# Reshaping a nanobody against a DUF3108 protein

The surface this nanobody covers is made mostly of β-strands, with aromatic and aliphatic side chains lying among charged ones. It belongs to a DUF3108 domain-containing protein from Bacteroidota, of which the sequence may represent a single domain.

Target: MKWLIIPLLIFPFMLSAQKEIKLKRRYLAKYEGTVPAYSMGSALEVVDVEETPITVTIGKRFIYTTIGDRKLQGTYKVMFEADKYYLLDATMTGQMVNERILVYKRGKRIARDGMYPQPLADLKKTRRRK

Starting nanobody: QVQLQESGGGLVQPGGSLRLSCSASGSGFKYFNVGWYRQALGKQRELVANINSGGGTSYIDSVKGRFTISRDNAKNMVYLQMNSLKPEDTAVYFCNADLLPFRREGDEANYWGQGTQVTVSS

Computed backbone of the complex, before any changes:
């Protein structure tokens, strides 16, 4: 019986547990904009979806999205950081496909690529309440 | 930061083939959607072929069946194999990398190479 290989299997697994890239505090905020109007369905039945208000609130590990009257929540990871933006991958409860979010380092804005067939939404950071 | 450089252009006879390469520097290349665009003299730049980060491809009708886009994320490369070339394919070919679809030109996450000339001369 050969039980001597267990340490090798554990060692590679432990080394893959890497430190996460984190958003700097100033990007943790509420952003708002609109999802542009779009059409969906088949050639026999087309459904038009009107332009819809959207908010995205980015916390330390959680993300909260409203689209019209729908409320969604999830988590995100920073997939990579560039000089002028972060790329986020958001896992939203009840969605099979993750969302992509660019958080721009300038302009107090994000771009959200939501679940197909929703078009790209541009959002701007809201003013702080006093 | 991503920088793109195209290569593989040149002069070729009608019916010939060329393979264009787009080399990317920097991290995160695997997350990008990459497209080949072309601009003929006096014309607007047009999309030719696109490959998304998941490997899905699309082509304009005039190149379907003749051009093939592919990627090698380990090498940070995207290729455009161009077969059965026609004089109408003569243009400067540009590589574009973009993290989001339908982005405005000049966005911080949208990158262009300098282009490579393809000339198909009868």
């Amino acid at each position: 019986m050969k039980w001597l290989i267990i340490p090798l299997l554990i060692f590679p697994f432990m080394l893959s547990a890497q430190k996460e890239i984190k958003l700097k505090r100033r990007y943790l905020a509420k952003y708002e904009g609109t999802v542009p109007a779009y059409s969906m369905g088949s050639a026999l039945e087309v459904v038009d979806v009107e332009e819809t208000p959207i908010t995205v609130t980015i916390g330390k590990r959680f993300i909260y999205t409203t689209i019209g009257d729908r409320k969604l929540q999830g988590t995100y990871k920073v997939m990579f950081e560039a000089d002028k933006y972060y790329l986020l991958d958001a896992t939203m409860t009840g969605q099979m496909v993750n969302e992509r979010i660019l958080v721009y380092k300038r302009g107090k804005r994000i771009a959200r690529d939501g679940m197909y067939p929703q078009p790209l939404a541009d959002l701007k950071k809201t003013r702080r309440r006093k | 930061q991503v920088q793109l450089q195209e290569s593989g252009g040149g002069l070729v006879q009608p019916g010939g083939s060329l393979r264009l390469s787009c080399s990317a520097s920097g991290s995160g290349f695997k997350y990008f959607n990459v497209g080949w665009y072309r601009q003929a003299l006096g014309k607007q730049r047009e999309l030719v072929a696109n490959i998304n980060s998941g490997g899905g491809t699309s082509y304009i009708d005039s190149v379907k069946g003749r051009f093939t886009i592919s990627r090698d994320n380990a090498k940070n490369m995207v290729y455009l194999q161009m077969n059965s070339l026609k004089p109408e394919d003569t243009a400067v070919y540009f590589c574009n990398a973009d993290l989001l679809p339908f982005r405005r030109e000049g966005d911080e996450a949208n990158y262009w190479g300098q282009g490579t000339q393809v000339t198909v001369s009868s």

Residues are numbered sequentially along each chain, without an antibody numbering scheme. At the outset, binder Y31 (CDR1) and L99 (CDR3) cover a hydrophobic patch formed by target M79, F80, Y85, L87 and L102. Further along CDR3, the loop reaches target Y104, R109, D113 and D122.

All structures and outcomes here are a model's predictions, and none is a laboratory measurement. Each round makes substitutions in the template, the best binder found up to that point.

## 1. F32→Y and L99→M

With F32→Y and L99→M, the variant is a far poorer predicted binder than the template. Binder F32 rests against target F80, while L99 touches target F80, Y85, L87 and L102. The substitutions add a hydroxyl and a more flexible chain at this patch, but the variant cannot be placed reliably, so neither can be singled out.

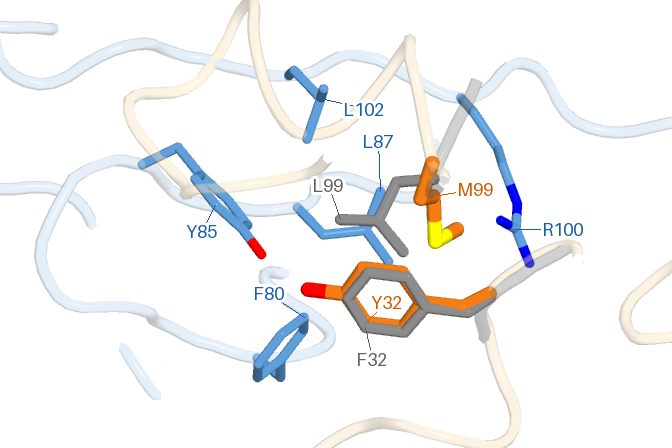
L99→M and F32→Y overlaid on the template's pose near target F80, Y85 and L87, with old side chains gray, new ones orange and target residues blue. Throughout, dashed lines are the polar contacts of just the one model drawn; some don't hold up in repeat predictions, and the text doesn't count them.

## 2. L99→M and R103→V

Pairing L99→M with R103→V is predicted to destabilize the complex. Methionine covers the same target residues as leucine but loses the backbone hydrogen bond to target R100. Binder F32 also leaves target F80, and binder E108 leaves target Y104. Position 103 has no lasting contact in either form, so the losses may reflect a shift in the loops.

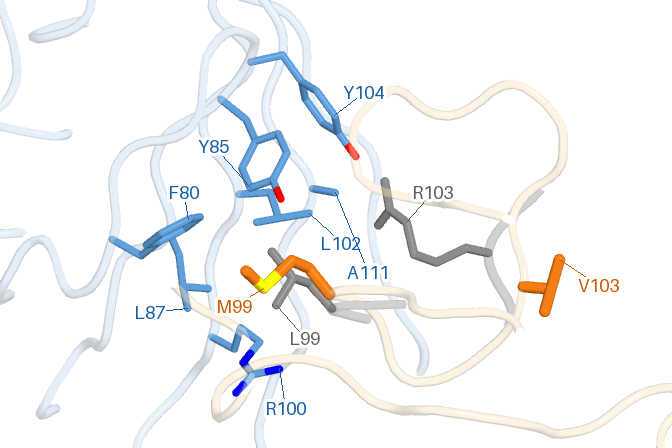
L99→M and R103→V with target F80, Y85, L87, R100 and L102.

## 3. G28→M and L99→Q

The variant carrying G28→M and L99→Q scores far below the template. Binder G28 only grazes target F80, whereas L99 sits on the hydrophobic patch. A polar amide there could be costly to bury, although no dependable structure emerges to test this or to separate the substitutions.

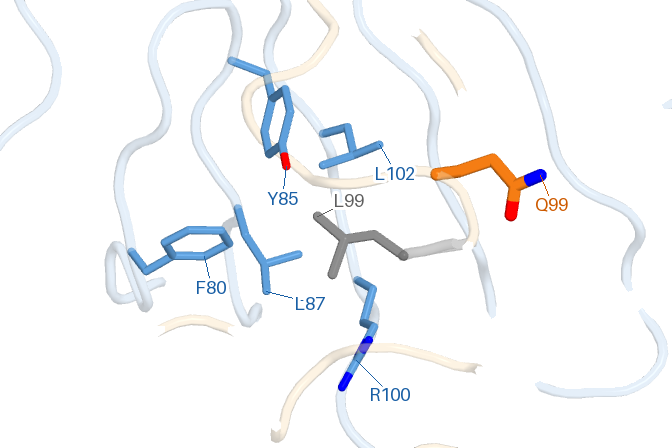
L99→Q overlaid on the template's pose near target F80, Y85, L87 and L102.

## 4. S27→Y and A109→D

S27→Y and A109→D yield a poorer predicted binder. Tyrosine turns a glancing contact with target F80 into packing. Aspartate keeps alanine's contact with target Y85, reaches target L102 and Y104, and hydrogen-bonds to the latter. However, binder D107 loses its hold on that tyrosine, binder R104 loses its salt bridge to target D122, and binder E105 approaches the like-charged D122. The new contacts seem to displace more useful ones.

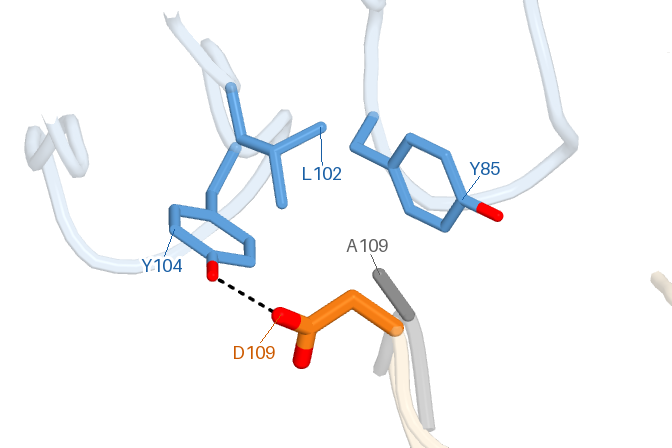
A109→D beside target Y85, L102 and Y104.

## 5. N52→T, P101→S and E108→P

Together, N52→T, P101→S and E108→P are predicted to stabilize the complex. Where binder P101 merely rests on target D113, serine hydrogen-bonds through both backbone and side chain, offering donors that proline lacks. Binder P108 gives up glutamate's salt bridge to target R109 but keeps its packing on target K84 and Y104 and adds Y85.

Position 52 in CDR2 stays off the target, and binder R104 now lies near the like-charged target R109. The hydrogen bonds and a stiffer loop plausibly outweigh the electrostatic costs, though no substitution is tested alone. All three enter the template.

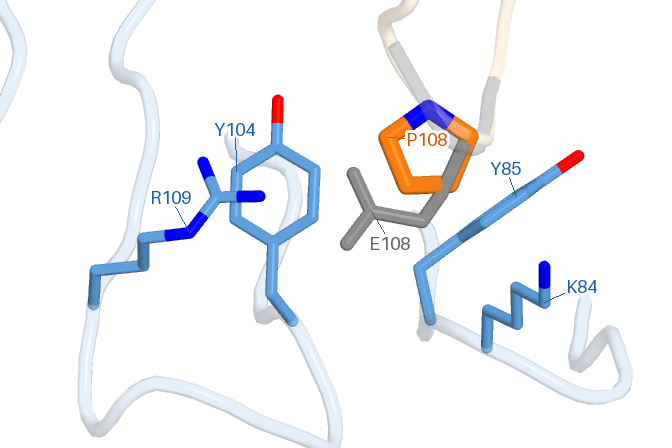
E108→P among target K84, Y85, Y104 and R109.

## 6. F32→Y and F102→M

This round's variant, with F32→Y and F102→M, scores below the template. Binder Y32 stays on target F80 and adds a hydrogen bond to target Y85. Binder M102 loses phenylalanine's faint contact with target P119, and binder R104 slips off target L120. The added hydrogen bond apparently does not compensate for changes elsewhere.

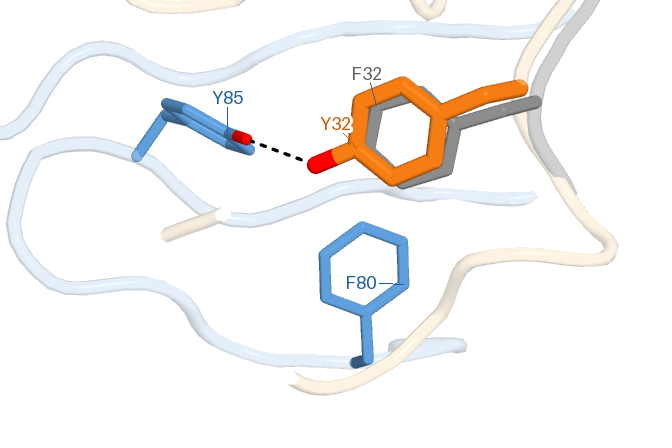
F32→Y next to target F80 and Y85.

## 7. S58→Y, L99→M and F102→M

Combining S58→Y, L99→M and F102→M leaves predicted binding about the same, and the template is retained. Position 58 remains away from the target. Binder M99 keeps the backbone bond to target R100 but misses L87, and binder F32 leaves target F80. In exchange, binder M102 settles on target L120, binder L100 meets target R100 and D113, and binder Y31 hydrogen-bonds to the backbone of target M79. Gains and losses appear to cancel.

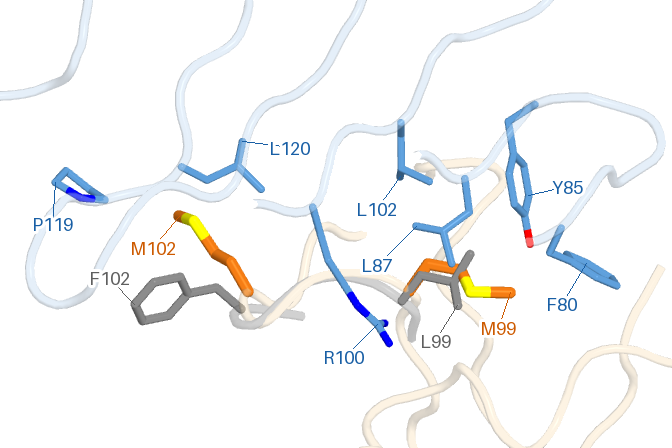
L99→M and F102→M with target F80, Y85, L87, L102, P119 and L120.

## 8. S101→T and A109→F

S101→T with A109→F is predicted to destabilize the complex severely. Threonine retains a hydroxyl but adds a branch where binder S101 bonds to target D113, and phenylalanine puts a large ring where binder A109 meets target Y85. Crowding is possible at either site, but the variant's placement is too uncertain to tell.

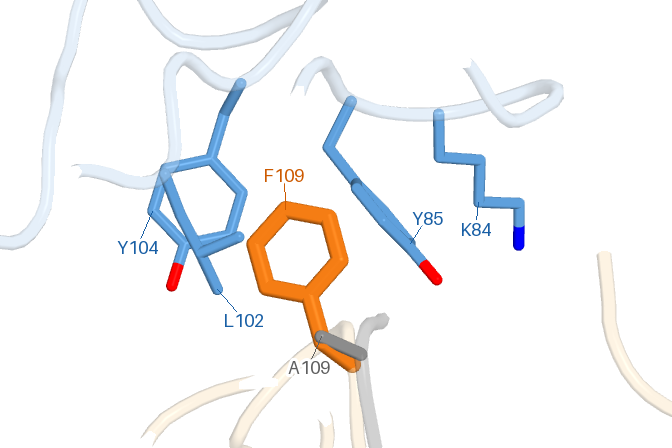
A109→F overlaid on the template's pose near target K84, Y85, L102 and Y104.

## 9. R104→M and P108→W

A much poorer predicted binder results from R104→M and P108→W. Methionine cannot reproduce binder R104's salt bridge to target D122 or its hydrogen bond to target Y104. Tryptophan replaces the compact proline lying against target K84, Y85 and Y104. Either could unsettle CDR3, and the model finds no convincing arrangement of the complex.

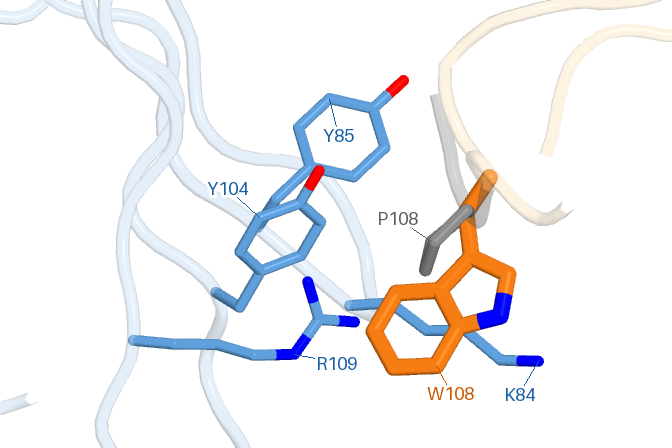
P108→W with target K84, Y85, Y104 and R109.

## 10. G28→L, Y31→V and L99→F

With G28→L, Y31→V and L99→F, the design falls far below the template. Binder L28 now packs against target F80, and binder L100 against target D113. However, valine keeps target M79 while losing tyrosine's reach to F80 and L87, binder F99 misses target L102, and binder F32 leaves F80. The backbone bonds to target R100 survive, which suggests that poorer coverage of the hydrophobic patch is responsible.

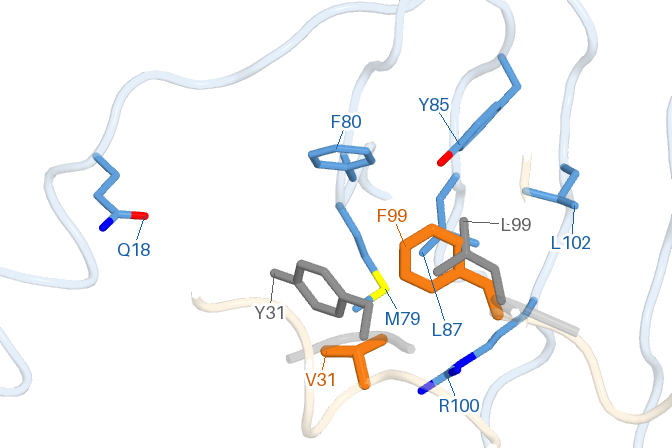
L99→F and Y31→V against target M79, F80, Y85, L87 and L102.

## 11. S58→N, S101→G and P108→E

The substitutions S58→N, S101→G and P108→E are predicted to destabilize the complex. Glutamate restores the salt bridge to target R109, and binder R104 moves clear of that arginine, but position 108 no longer touches target Y85. Glycine loses serine's bonds to target D113, and binder S53 releases target R100. Position 58 still makes no contact. Better charge pairing seems insufficient to repay these losses.

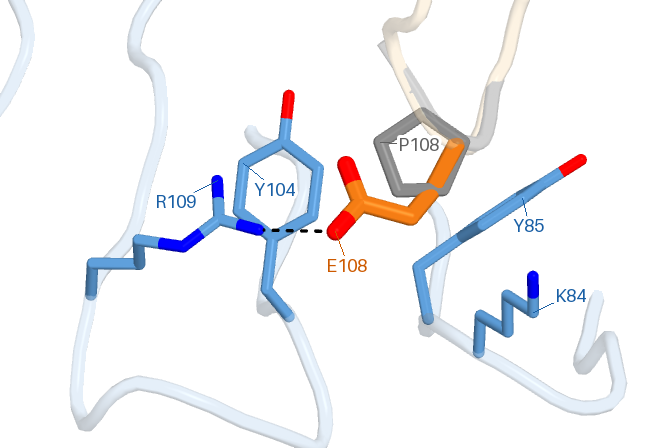
P108→E near target K84, Y85, Y104 and R109.

## 12. V34→F, L99→M and R103→V

V34→F, L99→M and R103→V give a better predicted binder and are carried forward. Binder M99 preserves leucine's packing and the backbone bond to target R100, while positions 34 and 103 stay off the target. Binder F32 leaves target F80, but binder Y31 gains a hydrogen bond to the target M79 backbone, binder L100 reaches target D113, and binder F102 rests on target P119.

L99→M and R103→V score below the template in round 2, so their effect seems to depend on context. Binder F34 may support the loops from within, but the round 5 substitutions also distinguish the two variants.

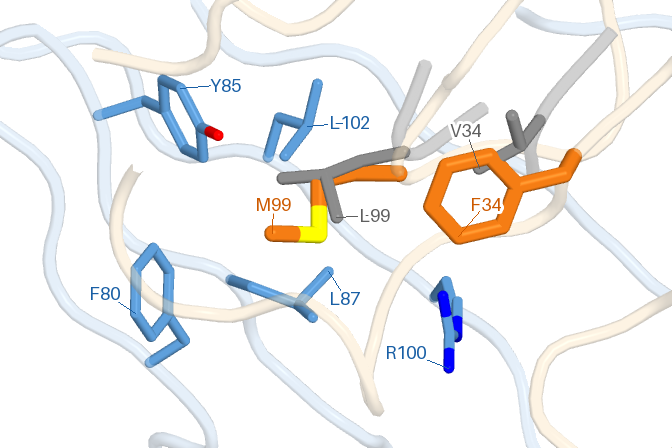
L99→M and V34→F with target F80, Y85, L87, R100 and L102.

## 13. S53→Q, M99→G and P108→Q

Introducing S53→Q, M99→G and P108→Q makes a far poorer predicted binder. Glycine removes the side chain covering the hydrophobic patch. The glutamines replace the short serine bonded to target R100 and the rigid proline on target K84 and Y104. Lost packing and a looser CDR3 are likely causes, though no trustworthy structure is obtained.

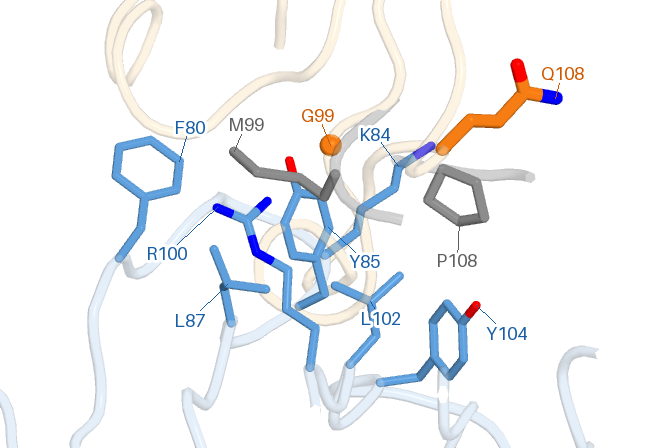
M99→G and P108→Q overlaid on the template's pose near target F80, K84, Y85, L87 and Y104.

## 14. K30→R and G106→E

After K30→R and G106→E, predicted binding is essentially unchanged, and neither is kept. Neither original residue holds the target. Arginine only brushes target Q18, glutamate finds no partner, and binder A109 loses a contact with target L102. Both positions appear peripheral.

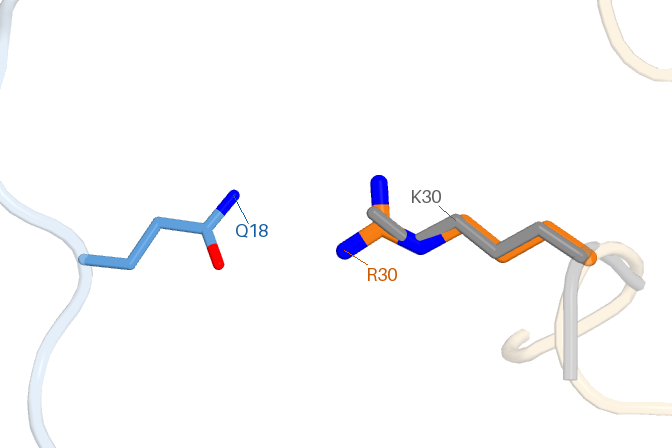
K30→R near target Q18.

## 15. D98→S and F102→M

The variant with D98→S and F102→M scores above the template and replaces it. Position 98 has no lasting target contact before or after. Binder M102 keeps target L120 but gives up phenylalanine's packing on D113 and P119, and binder A109 leaves target L102. These contacts do not explain the gain. Since F102→M accompanies no improvement in rounds 6 and 7, removing the charge at 98 may help the loop, but this remains an inference.

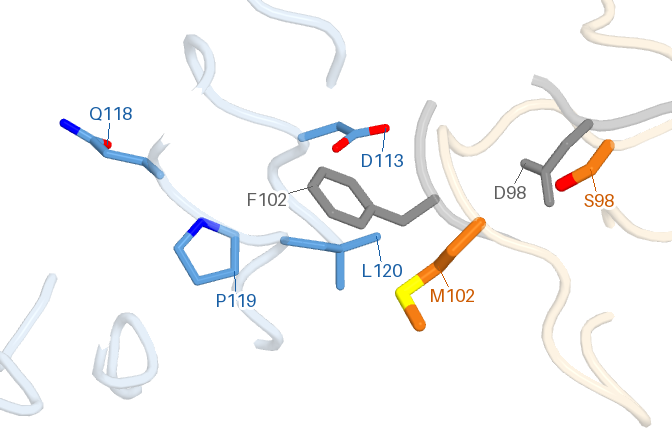
F102→M and D98→S with target D113, Q118, P119 and L120.

## The resulting design and what the target favors

The best design is that of round 15, a far better predicted binder than the starting nanobody, with a confidently modelled interface. It carries V34→F, N52→T, D98→S, L99→M, P101→S, F102→M, R103→V and E108→P.

Final nanobody: QVQLQESGGGLVQPGGSLRLSCSASGSGFKYFNFGWYRQALGKQRELVANITSGGGTSYIDSVKGRFTISRDNAKNMVYLQMNSLKPEDTAVYFCNASMLSMVREGDPANYWGQGTQVTVSS

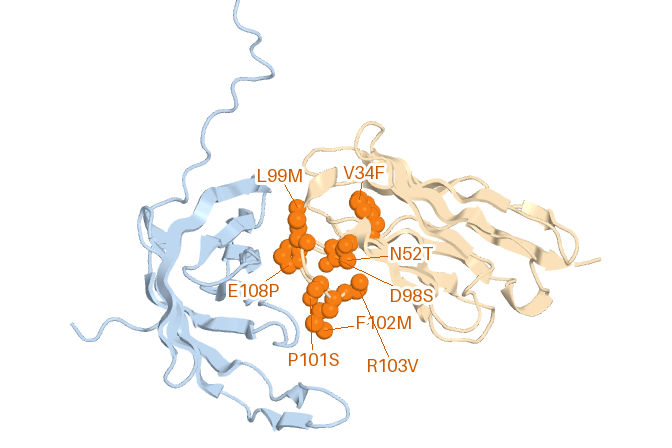
The final complex, with the target pale blue, the binder pale orange and side chains that differ from the start as orange spheres.

The predictions favor full coverage of the target's hydrophobic patch, using tyrosine at binder position 31 and leucine or methionine at 99. Both positions also make backbone hydrogen bonds to target R100, which binder S53 contacts as well. Binder L100 and M102 extend the nonpolar packing to target L120.

Around this core, the favored binder has serine at 101 to bond with target D113, arginine at 104 to pair with target D122, and aspartate at 107 to bond with target Y104. Compact residues, proline at 108 and alanine at 109, lie against target K84, Y104 and Y85, and binder Y111 hydrogen-bonds to Y85.

Because substitutions come in groups, the cautions are tentative. The predictions disfavor variants with glutamine, glycine or phenylalanine at binder position 99, valine at 31, tyrosine at 32, glycine or threonine at 101, methionine at 104, or large rings at 108 and 109. They also disfavor adding a polar contact, as with aspartate at 109 or glutamate at 108, when the surrounding hydrogen bonds and packing are lost in the exchange.